Fitting a nanobody to a YchJ family protein

How can a binder cover greasy side chains and exposed backbone while also accommodating the charges around them? That is the problem posed by this site on a YchJ family protein from Neptunomonas, where strands and neighbouring loops mix hydrophobic, acidic and basic residues.

The target sequence is: MLTTPSSDQHCPCGSGLLFDKCCKSYIEGAQLAPTAQALMRSRYTAFALGAVDYLIDTTAPSKRHADDHSVISEQVKNTQWCGLTIRQCKQGQAKDSTGEVEFDAYFIANGEAGVLHERSRFYKENNQWLYIDGDVSFDKE

The starting binder, a nanobody, is: DVQLVESGGGLVQPGGSLRLSCAASESISSFRFMAWYRQGPGEQRELVAVIIRDGRTFYADSVKGRFTISRDNAKNMVYLLMSNLRPEDTAVYYCNRRRSAPWGQGTQVTVSS

Co-folded model of the target and the binder:
């Protein structure tokens, strides 16, 4: 069951905006994310809230696999995401067709706090930003 | 590796308060997070509180509303203020700054009437 914050709660992505003024419309499909950063923030929020279909639907088709729903569902169940910091964006603006977003995502898993660092790659097709892949590392200083 | 030393534990009555300290041998301003854990008798170590670099905090449900994690970058200190203590809070408390770091000696907190 998907747990969503109330409309008066701040967005999990850490933008400082309320959820209903930030990632909600993207996750619910009312609007497309206008930039790579907006997509990345909404995907982070989807992981935090368990919106698995959104994560699949915003992944580049060539990177999808038949077992994605079960794999992503397990990741969501086993990880509590507790913060996001954007470190850098390369391109990814509304006028661009590709972009990169580098971030730290803080989590709790197996009773331990940790940090995931990723440099994620995105592209835009048919006016929709999509996640391709990224260079991921855990618990770097 | 940075050394972390826990202190401030002791014997308190139910309902009492303590402030635990975690002293770092180097600057903590670059640490991505700091966390407090605890381990009760015969129990597995459990996460109690986290503070991330930008100051946001997170708590285990069992301590939410009673414990406050904070840090003072100038003093290289992280604190755990514990209020309204209960016998169930009896444990050795540890601080840590990443999942793979070695554990210190901890500081004993005993809550008994």
């Amino acid at each position: 069951m998907l747990t969503t914050p109330s409309s008066d709660q701040h967005c999990p992505c850490g933008s400082g905006l309320l959820f209903d003024k930030c990632c909600k419309s993207y996750i619910e499909g009312a609007q497309l994310a206008p930039t790579a950063q907006a997509l990345m923030r909404s995907r982070y929020t989807a992981f935090a809230l368990g919106a698995v279909d959104y994560l699949i639907d915003t992944t580049a088709p060539s990177k999808r696999h038949a077992d994605d729903h079960s794999v992503i569902s397990e990741q969501v169940k086993n990880t509590q995401w507790c913060g996001l910091t954007i470190r850098q964006c390369k391109q990814g603006q509304a006028k661009d067709s590709t972009g990169e977003v580098e971030f730290d995502a803080y989590f709790i898993a197996n009773g331990e706090a940790g940090v995931l660092h990723e440099r994620s790659r995105f592209y835009k097709e048919n006016n929709q930003w999509l996640y391709i892949d990224g260079d991921v590392s855990f618990d770097k200083e | 590796d940075v050394q972390l030393v826990e202190s401030g534990g002791g014997l308190v009555q139910p309902g009492g308060s303590l402030r635990l300290s975690c002293a770092a041998s180097e600057s903590i301003s670059s640490f991505r997070f700091m966390a407090w854990y605890r381990q009760g008798p015969g129990e597995q170590r459990e996460l109690v509180a986290v503070i991330i670099r930008d100051g946001r905090t997170f708590y285990a449900d069992s301590v939410k509303g009673r414990f406050t994690i904070s840090r003072d970058n100038a003093k290289n200190m992280v604190y755990l203020l514990m209020s309204n203590l209960r016998p169930e809070d009896t444990a050795v408390y540890y601080c840590n700054r990443r999942r793979s770091a070695p554990w210190g000696q901890g500081t004993q907190v005993t809550v008994s009437s």

Every structure and binding outcome here comes from computation rather than experiment. Residues are numbered sequentially along each chain, not by an antibody scheme. Each mutant carries a swap in the binder and is compared with the parent, the best design so far.

Is the Arg32Lys mutant a poorer binder than the parent? No, it is predicted to be a better one. In the binder's CDR1 loop, Arg32 forms a salt bridge with target Asp104, rests against Tyr106 and Val115, and hydrogen-bonds to the Lys140 backbone, though it lies near the like-charged Arg87. Lysine keeps all of this and adds contact with target Glu141. Its slimmer tip may fit better among these residues. This mutant becomes the parent.

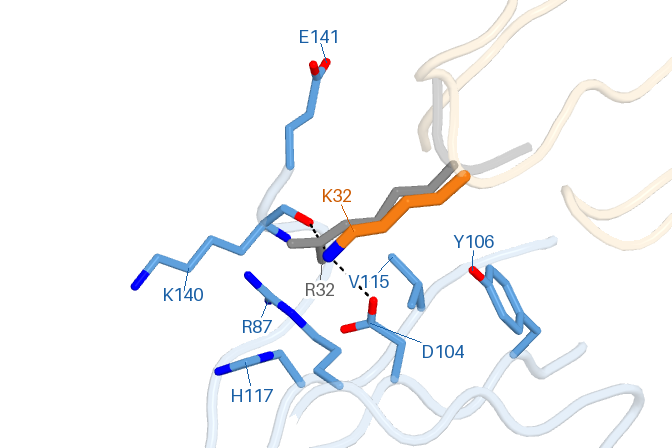
Arg32Lys near target Asp104, Tyr106 and Glu141, with the old side chain gray, the new one orange and target residues blue. Dashes in these pictures mark polar contacts in a single prediction; the text follows the consensus of the predictions, so the two can differ.

Is the Phe33Tyr version a better binder than the parent? No, they are computed to be on par. Either ring at this CDR1 position lies against target Tyr106, Ala113, Gly114 and Val115. Tyrosine adds a hydrogen bond to the Ala113 backbone, and binder Arg98 and Arg99 make new contacts with target Asp139. The new bonds may only repay the cost of shedding water. Phe33 stays.

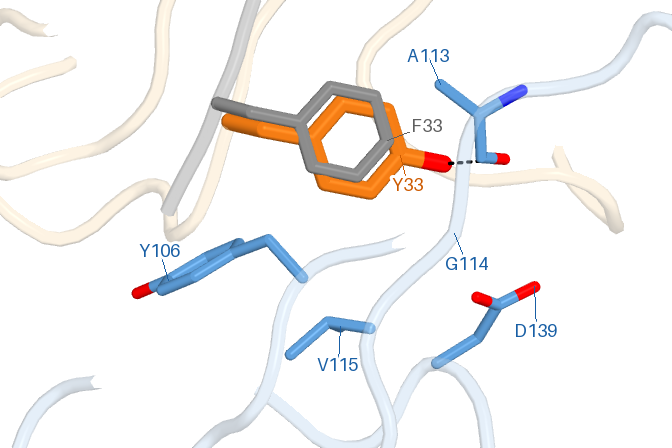
Phe33Tyr beside target Tyr106, Ala113, Gly114 and Val115.

Is there any binding benefit from Arg56Ser? The prediction shows neither benefit nor harm. Arg56, in CDR2, hydrogen-bonds to the backbone of target Leu84, whereas serine makes no lasting contact. That bond apparently contributes little, and the parent keeps Arg56.

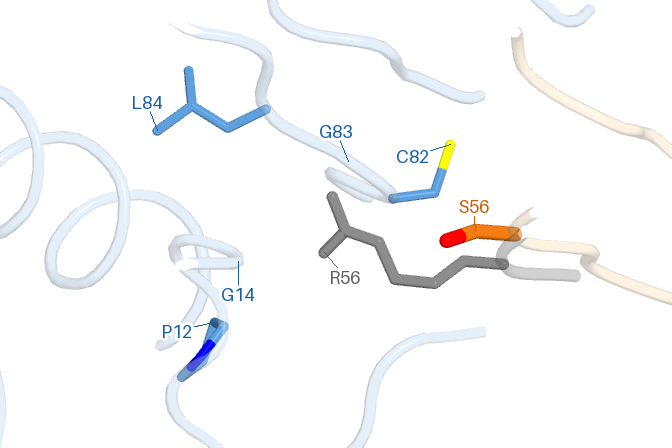
Arg56Ser near target Cys82, Gly83 and Leu84.

What is the expected outcome of Ala35Ile? Binding is probably diminished. Ala35, in CDR1, only grazes target Ala113, and with isoleucine the model finds no reliable docking arrangement. A light contact need not mean spare room, and the larger side chain may crowd the interface. Ala35 stays.

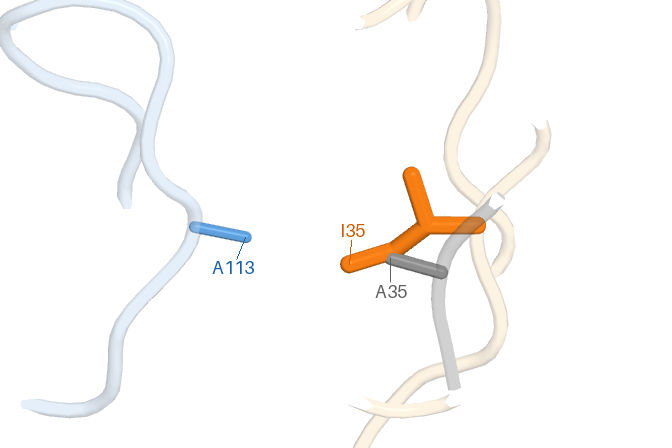
Ala35Ile opposite target Ala113.

Is Phe58Thr an upgrade or a downgrade? It is a predicted upgrade. Phe58, in CDR2, touches target Cys82. Threonine keeps that contact and also meets target Ile108, as binder Val50 now does too. Removing the ring seems to let this part of the binder settle closer to the hydrophobic Ile108. Thr58 joins Lys32 in the parent.

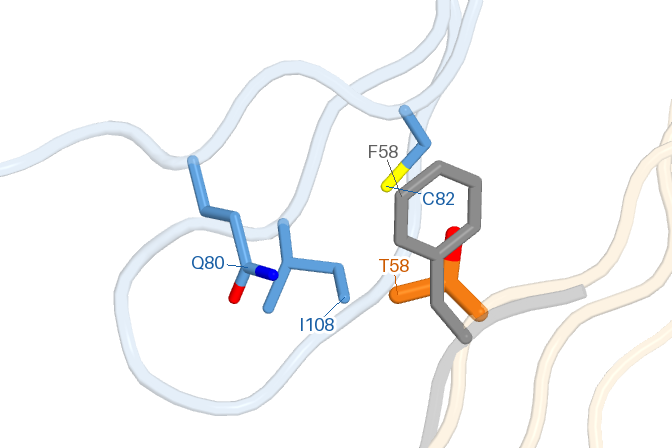
Phe58Thr among target Gln80, Cys82 and Ile108.

What is the likely effect of Arg99Tyr? The model points to a loss in binding. Arg99, in CDR3, stretches along target Phe107, Glu112, Ala113 and Gly114 and forms a salt bridge with Asp139. Tyrosine keeps much of the packing and hydrogen-bonds to target Asn110, while binder Ser100 gains a backbone hydrogen bond to Glu112. Contact with Ala113 and Asp139 disappears, however, and neutral bonds seem a poor substitute for the charge pair. Arg99 stays.

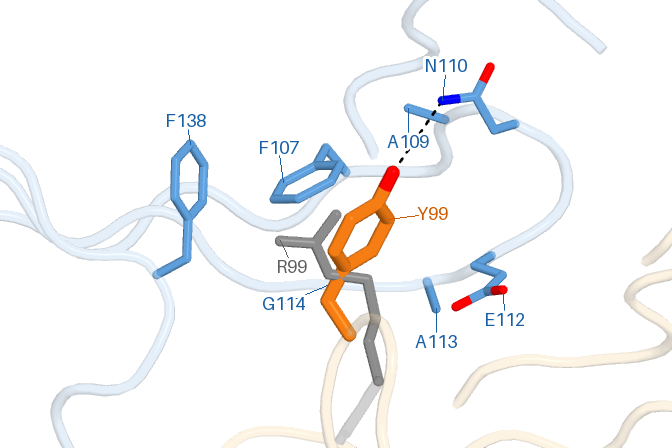
Arg99Tyr near target Phe107, Asn110 and Glu112.

Does Lys32Leu make a poorer binder than the parent? Yes, according to the prediction. Leucine still touches target Val115 and Glu141 but loses the Asp104 salt bridge, the Tyr106 contact and the hydrogen bond to Lys140. Binder Arg99 also leaves target Phe107. Lysine and arginine both offer a greasy stem with a charged tip, and the stem alone appears insufficient. Lys32 stays.

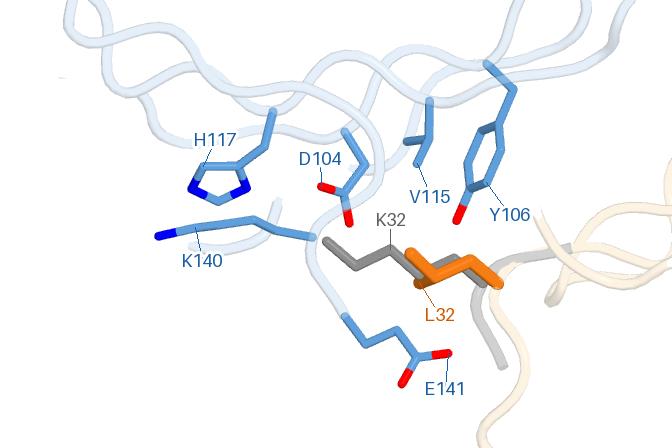
Lys32Leu among target Asp104, Tyr106, Val115 and Glu141.

Is the Arg98Tyr version a better binder? No, it is modelled as a poorer one. Arg98, in CDR3, forms a salt bridge with target Glu141, while tyrosine leaves that residue and leans on Asp139. A bulky, neutral ring may suit this acidic end of the target less well than a flexible, positive chain. Arg98 is kept.

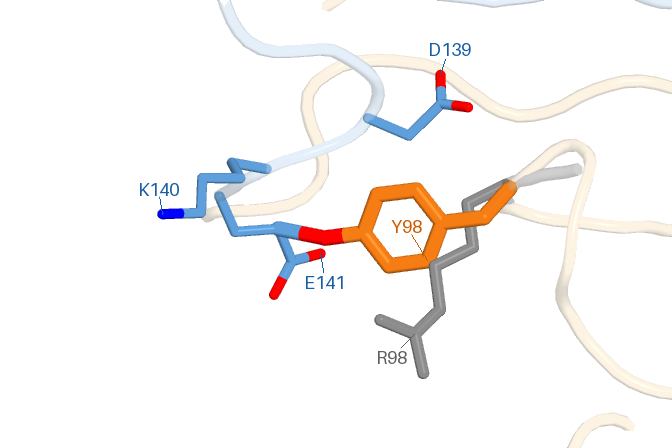
Arg98Tyr beside target Asp139, Lys140 and Glu141.

Does Ala35Leu bring any benefit? None, as it is a predicted liability. Like alanine, leucine only brushes target Ala113, but the binder shifts position. Its Lys32 loses the salt bridge to target Asp104, and its framework Tyr37 loses contact with Glu112. As with isoleucine, extra bulk seems to disturb the fit. Ala35 remains.

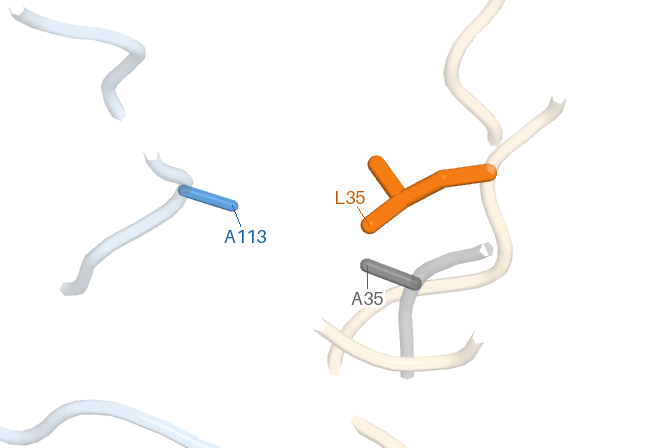
Ala35Leu facing target Ala113.

What outcome is expected from Thr58Leu? Binding probably weakens. Leucine touches target Cys82 but not Ile108, as phenylalanine did. Binder Val50 also loses Ile108, and Arg98 loses its salt bridge to target Glu141. Both larger residues give up the same packing, suggesting that compactness matters more here than greasiness. Thr58 stays.

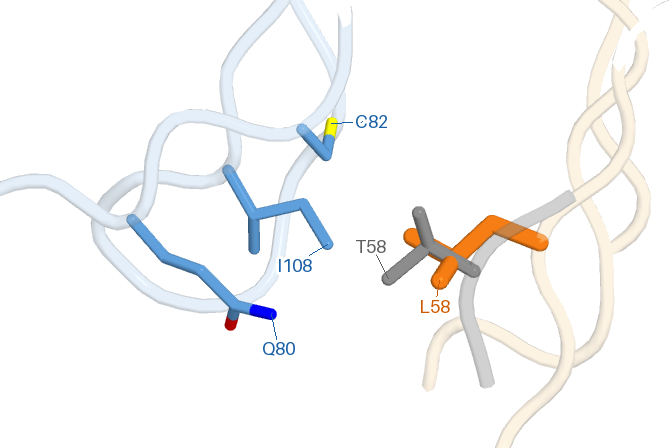
Thr58Leu near target Cys82 and Ile108.

Does Lys32Met count as an upgrade or a downgrade? It is a large predicted downgrade. No dependable bound structure emerges, so there are no new contacts to inspect. Methionine resembles lysine's flexible stem but cannot form a salt bridge with target Asp104. Together with leucine, it suggests that the charge matters, though why it fares worse than leucine is unclear. Lys32 is retained.

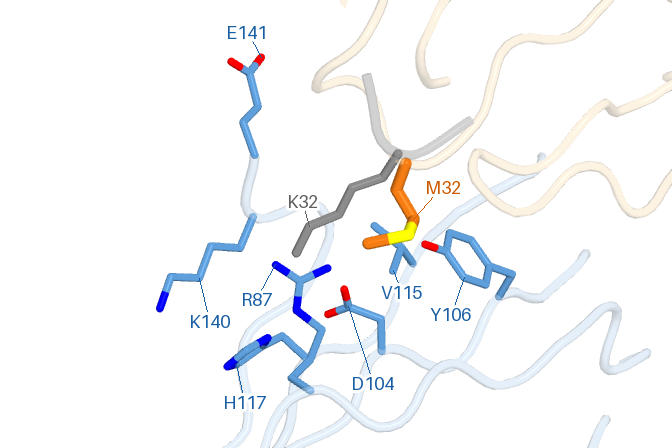
Lys32Met laid onto the parent's pose, near target Asp104, Tyr106 and Val115.

What is Phe33Asn likely to do? It is predicted to cause a large loss in binding. Phenylalanine covers target Tyr106 and the stretch from Ala113 to Val115, whereas the asparagine mutant cannot be placed on the target with any certainty. Since tyrosine is tolerated, this patch probably needs a broad ring that a small polar amide cannot replace. Phe33 remains.

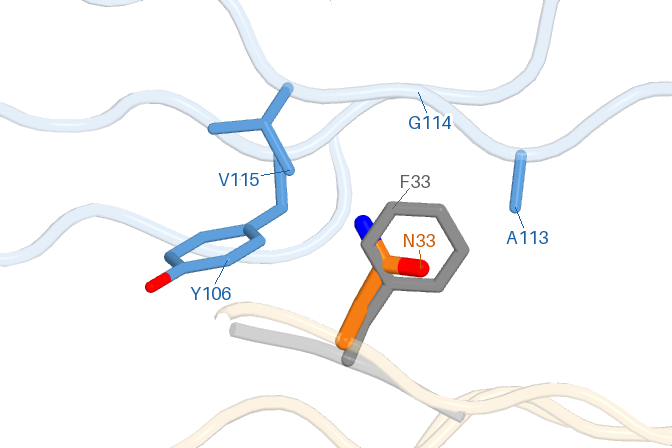
Phe33Asn beside target Tyr106, Ala113, Gly114 and Val115.

Is the Arg98Lys mutant a poorer binder? No, it is computed to be equivalent. Lysine only skims target Glu141, without arginine's salt bridge. That particular bridge therefore seems dispensable, and tyrosine's penalty may instead reflect its bulk or the loss of positive charge near an acidic patch. The parent keeps Arg98.

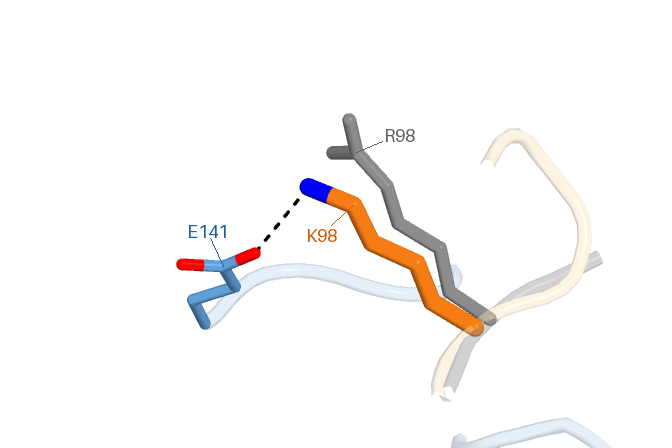
Arg98Lys next to target Glu141.

Does the Arg99Ile version bind better than the parent? No, it is predicted to bind less well. Isoleucine touches only target Gly114, giving up Phe107, Glu112, Ala113 and the Asp139 salt bridge. A short, branched hydrophobe apparently supplies neither the reach nor the charge for this surface. Arg99 is kept.

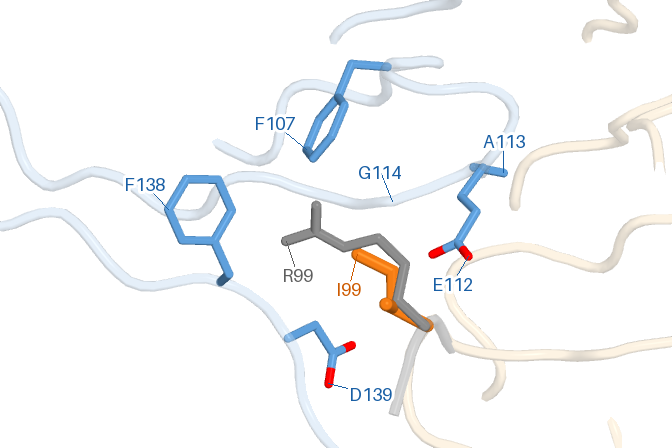
Arg99Ile near target Phe107, Gly114 and Asp139.

Is anything gained from Arg99Ser? No, it is a severe liability in the model. Serine makes only a glancing contact with target Glu112. Tyrosine and isoleucine also lose the salt bridge but retain some packing and suffer less, which suggests that arginine's long body contributes alongside its charge. Arg99 remains.

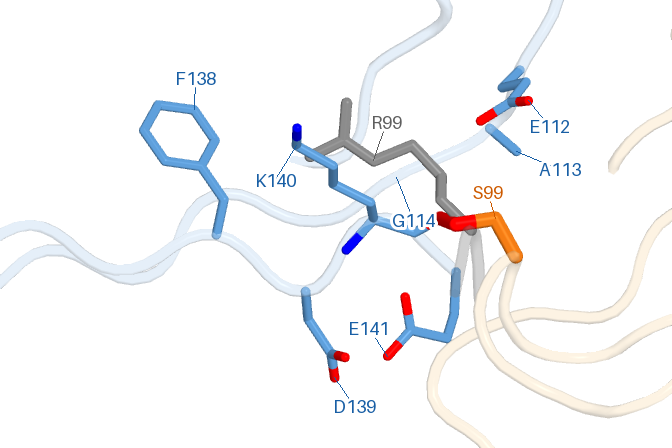
Arg99Ser near target Glu112, Gly114 and Asp139.

What is the expected result of Ile52Tyr? Binding is probably reduced. Both residues at this CDR2 position touch target Tyr106. With tyrosine, binder Leu47 gains contact with target Ala113 and binder Arg56 hydrogen-bonds to the Cys82 backbone. But binder Phe33, Val50 and Thr58 lose target Tyr106, Ile108 and Cys82, respectively. The ring seems to displace useful packing around it. Ile52 stays.

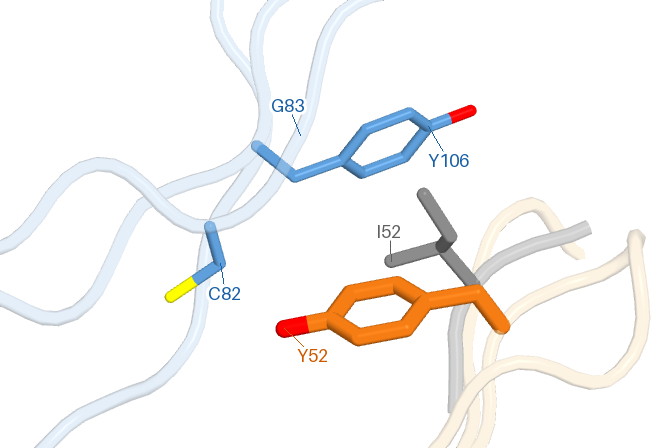
Ile52Tyr among target Cys82, Gly83 and Tyr106.

Is Arg53Pro an upgrade or a downgrade for binding? The model makes it an upgrade. Arg53, in CDR2, puts a positive charge near target Arg87. Proline removes that pairing and nestles against target Tyr106. Relief of repulsion, new packing and perhaps a stiffer loop could all contribute, and this swap cannot separate them. Pro53 is carried forward.

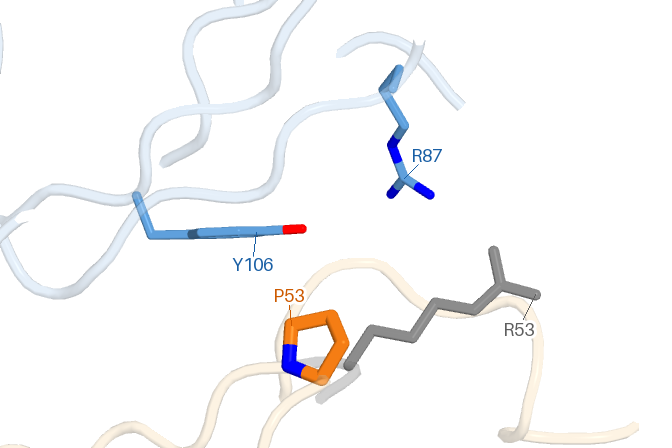
Arg53Pro beside target Arg87 and Tyr106.

The best design overall is Arg32Lys/Arg53Pro/Phe58Thr, which is predicted to bind far better than the starting nanobody.

Its sequence is: DVQLVESGGGLVQPGGSLRLSCAASESISSFKFMAWYRQGPGEQRELVAVIIPDGRTTYADSVKGRFTISRDNAKNMVYLLMSNLRPEDTAVYYCNRRRSAPWGQGTQVTVSS

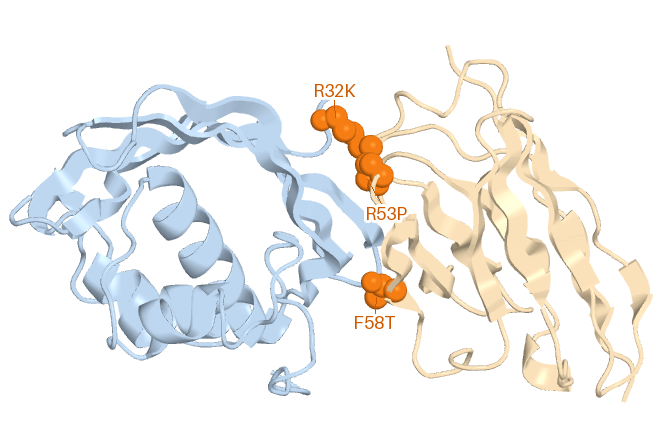
The final complex, with the target pale blue, the binder pale orange and side chains that differ from the start as orange spheres.

What, then, does this target want from a binder? The predictions favor long, positive side chains that lie along its surface and end at an acid: lysine at binder position 32 for target Asp104, and arginine at 99 for Asp139. They also favor an aromatic ring at 33, over target Tyr106 and Ala113 to Val115. Around these, the modelled preference is for compact residues in the binder, with alanine at 35, isoleucine at 52, proline at 53 against target Tyr106, and threonine at 58 against Cys82 and Ile108. Position 98 accepts arginine or lysine, and 56 tolerates serine. Binder Tyr37, Leu47, Val50 and Arg97 also contact the target but are untested.

The predictions argue against neutral replacements at 32 or 99, a small polar residue at 33, tyrosine at 98 and added bulk at 35, 52 or 58. A positive charge facing target Arg87 also looks best avoided unless, like Lys32, it has an acidic partner.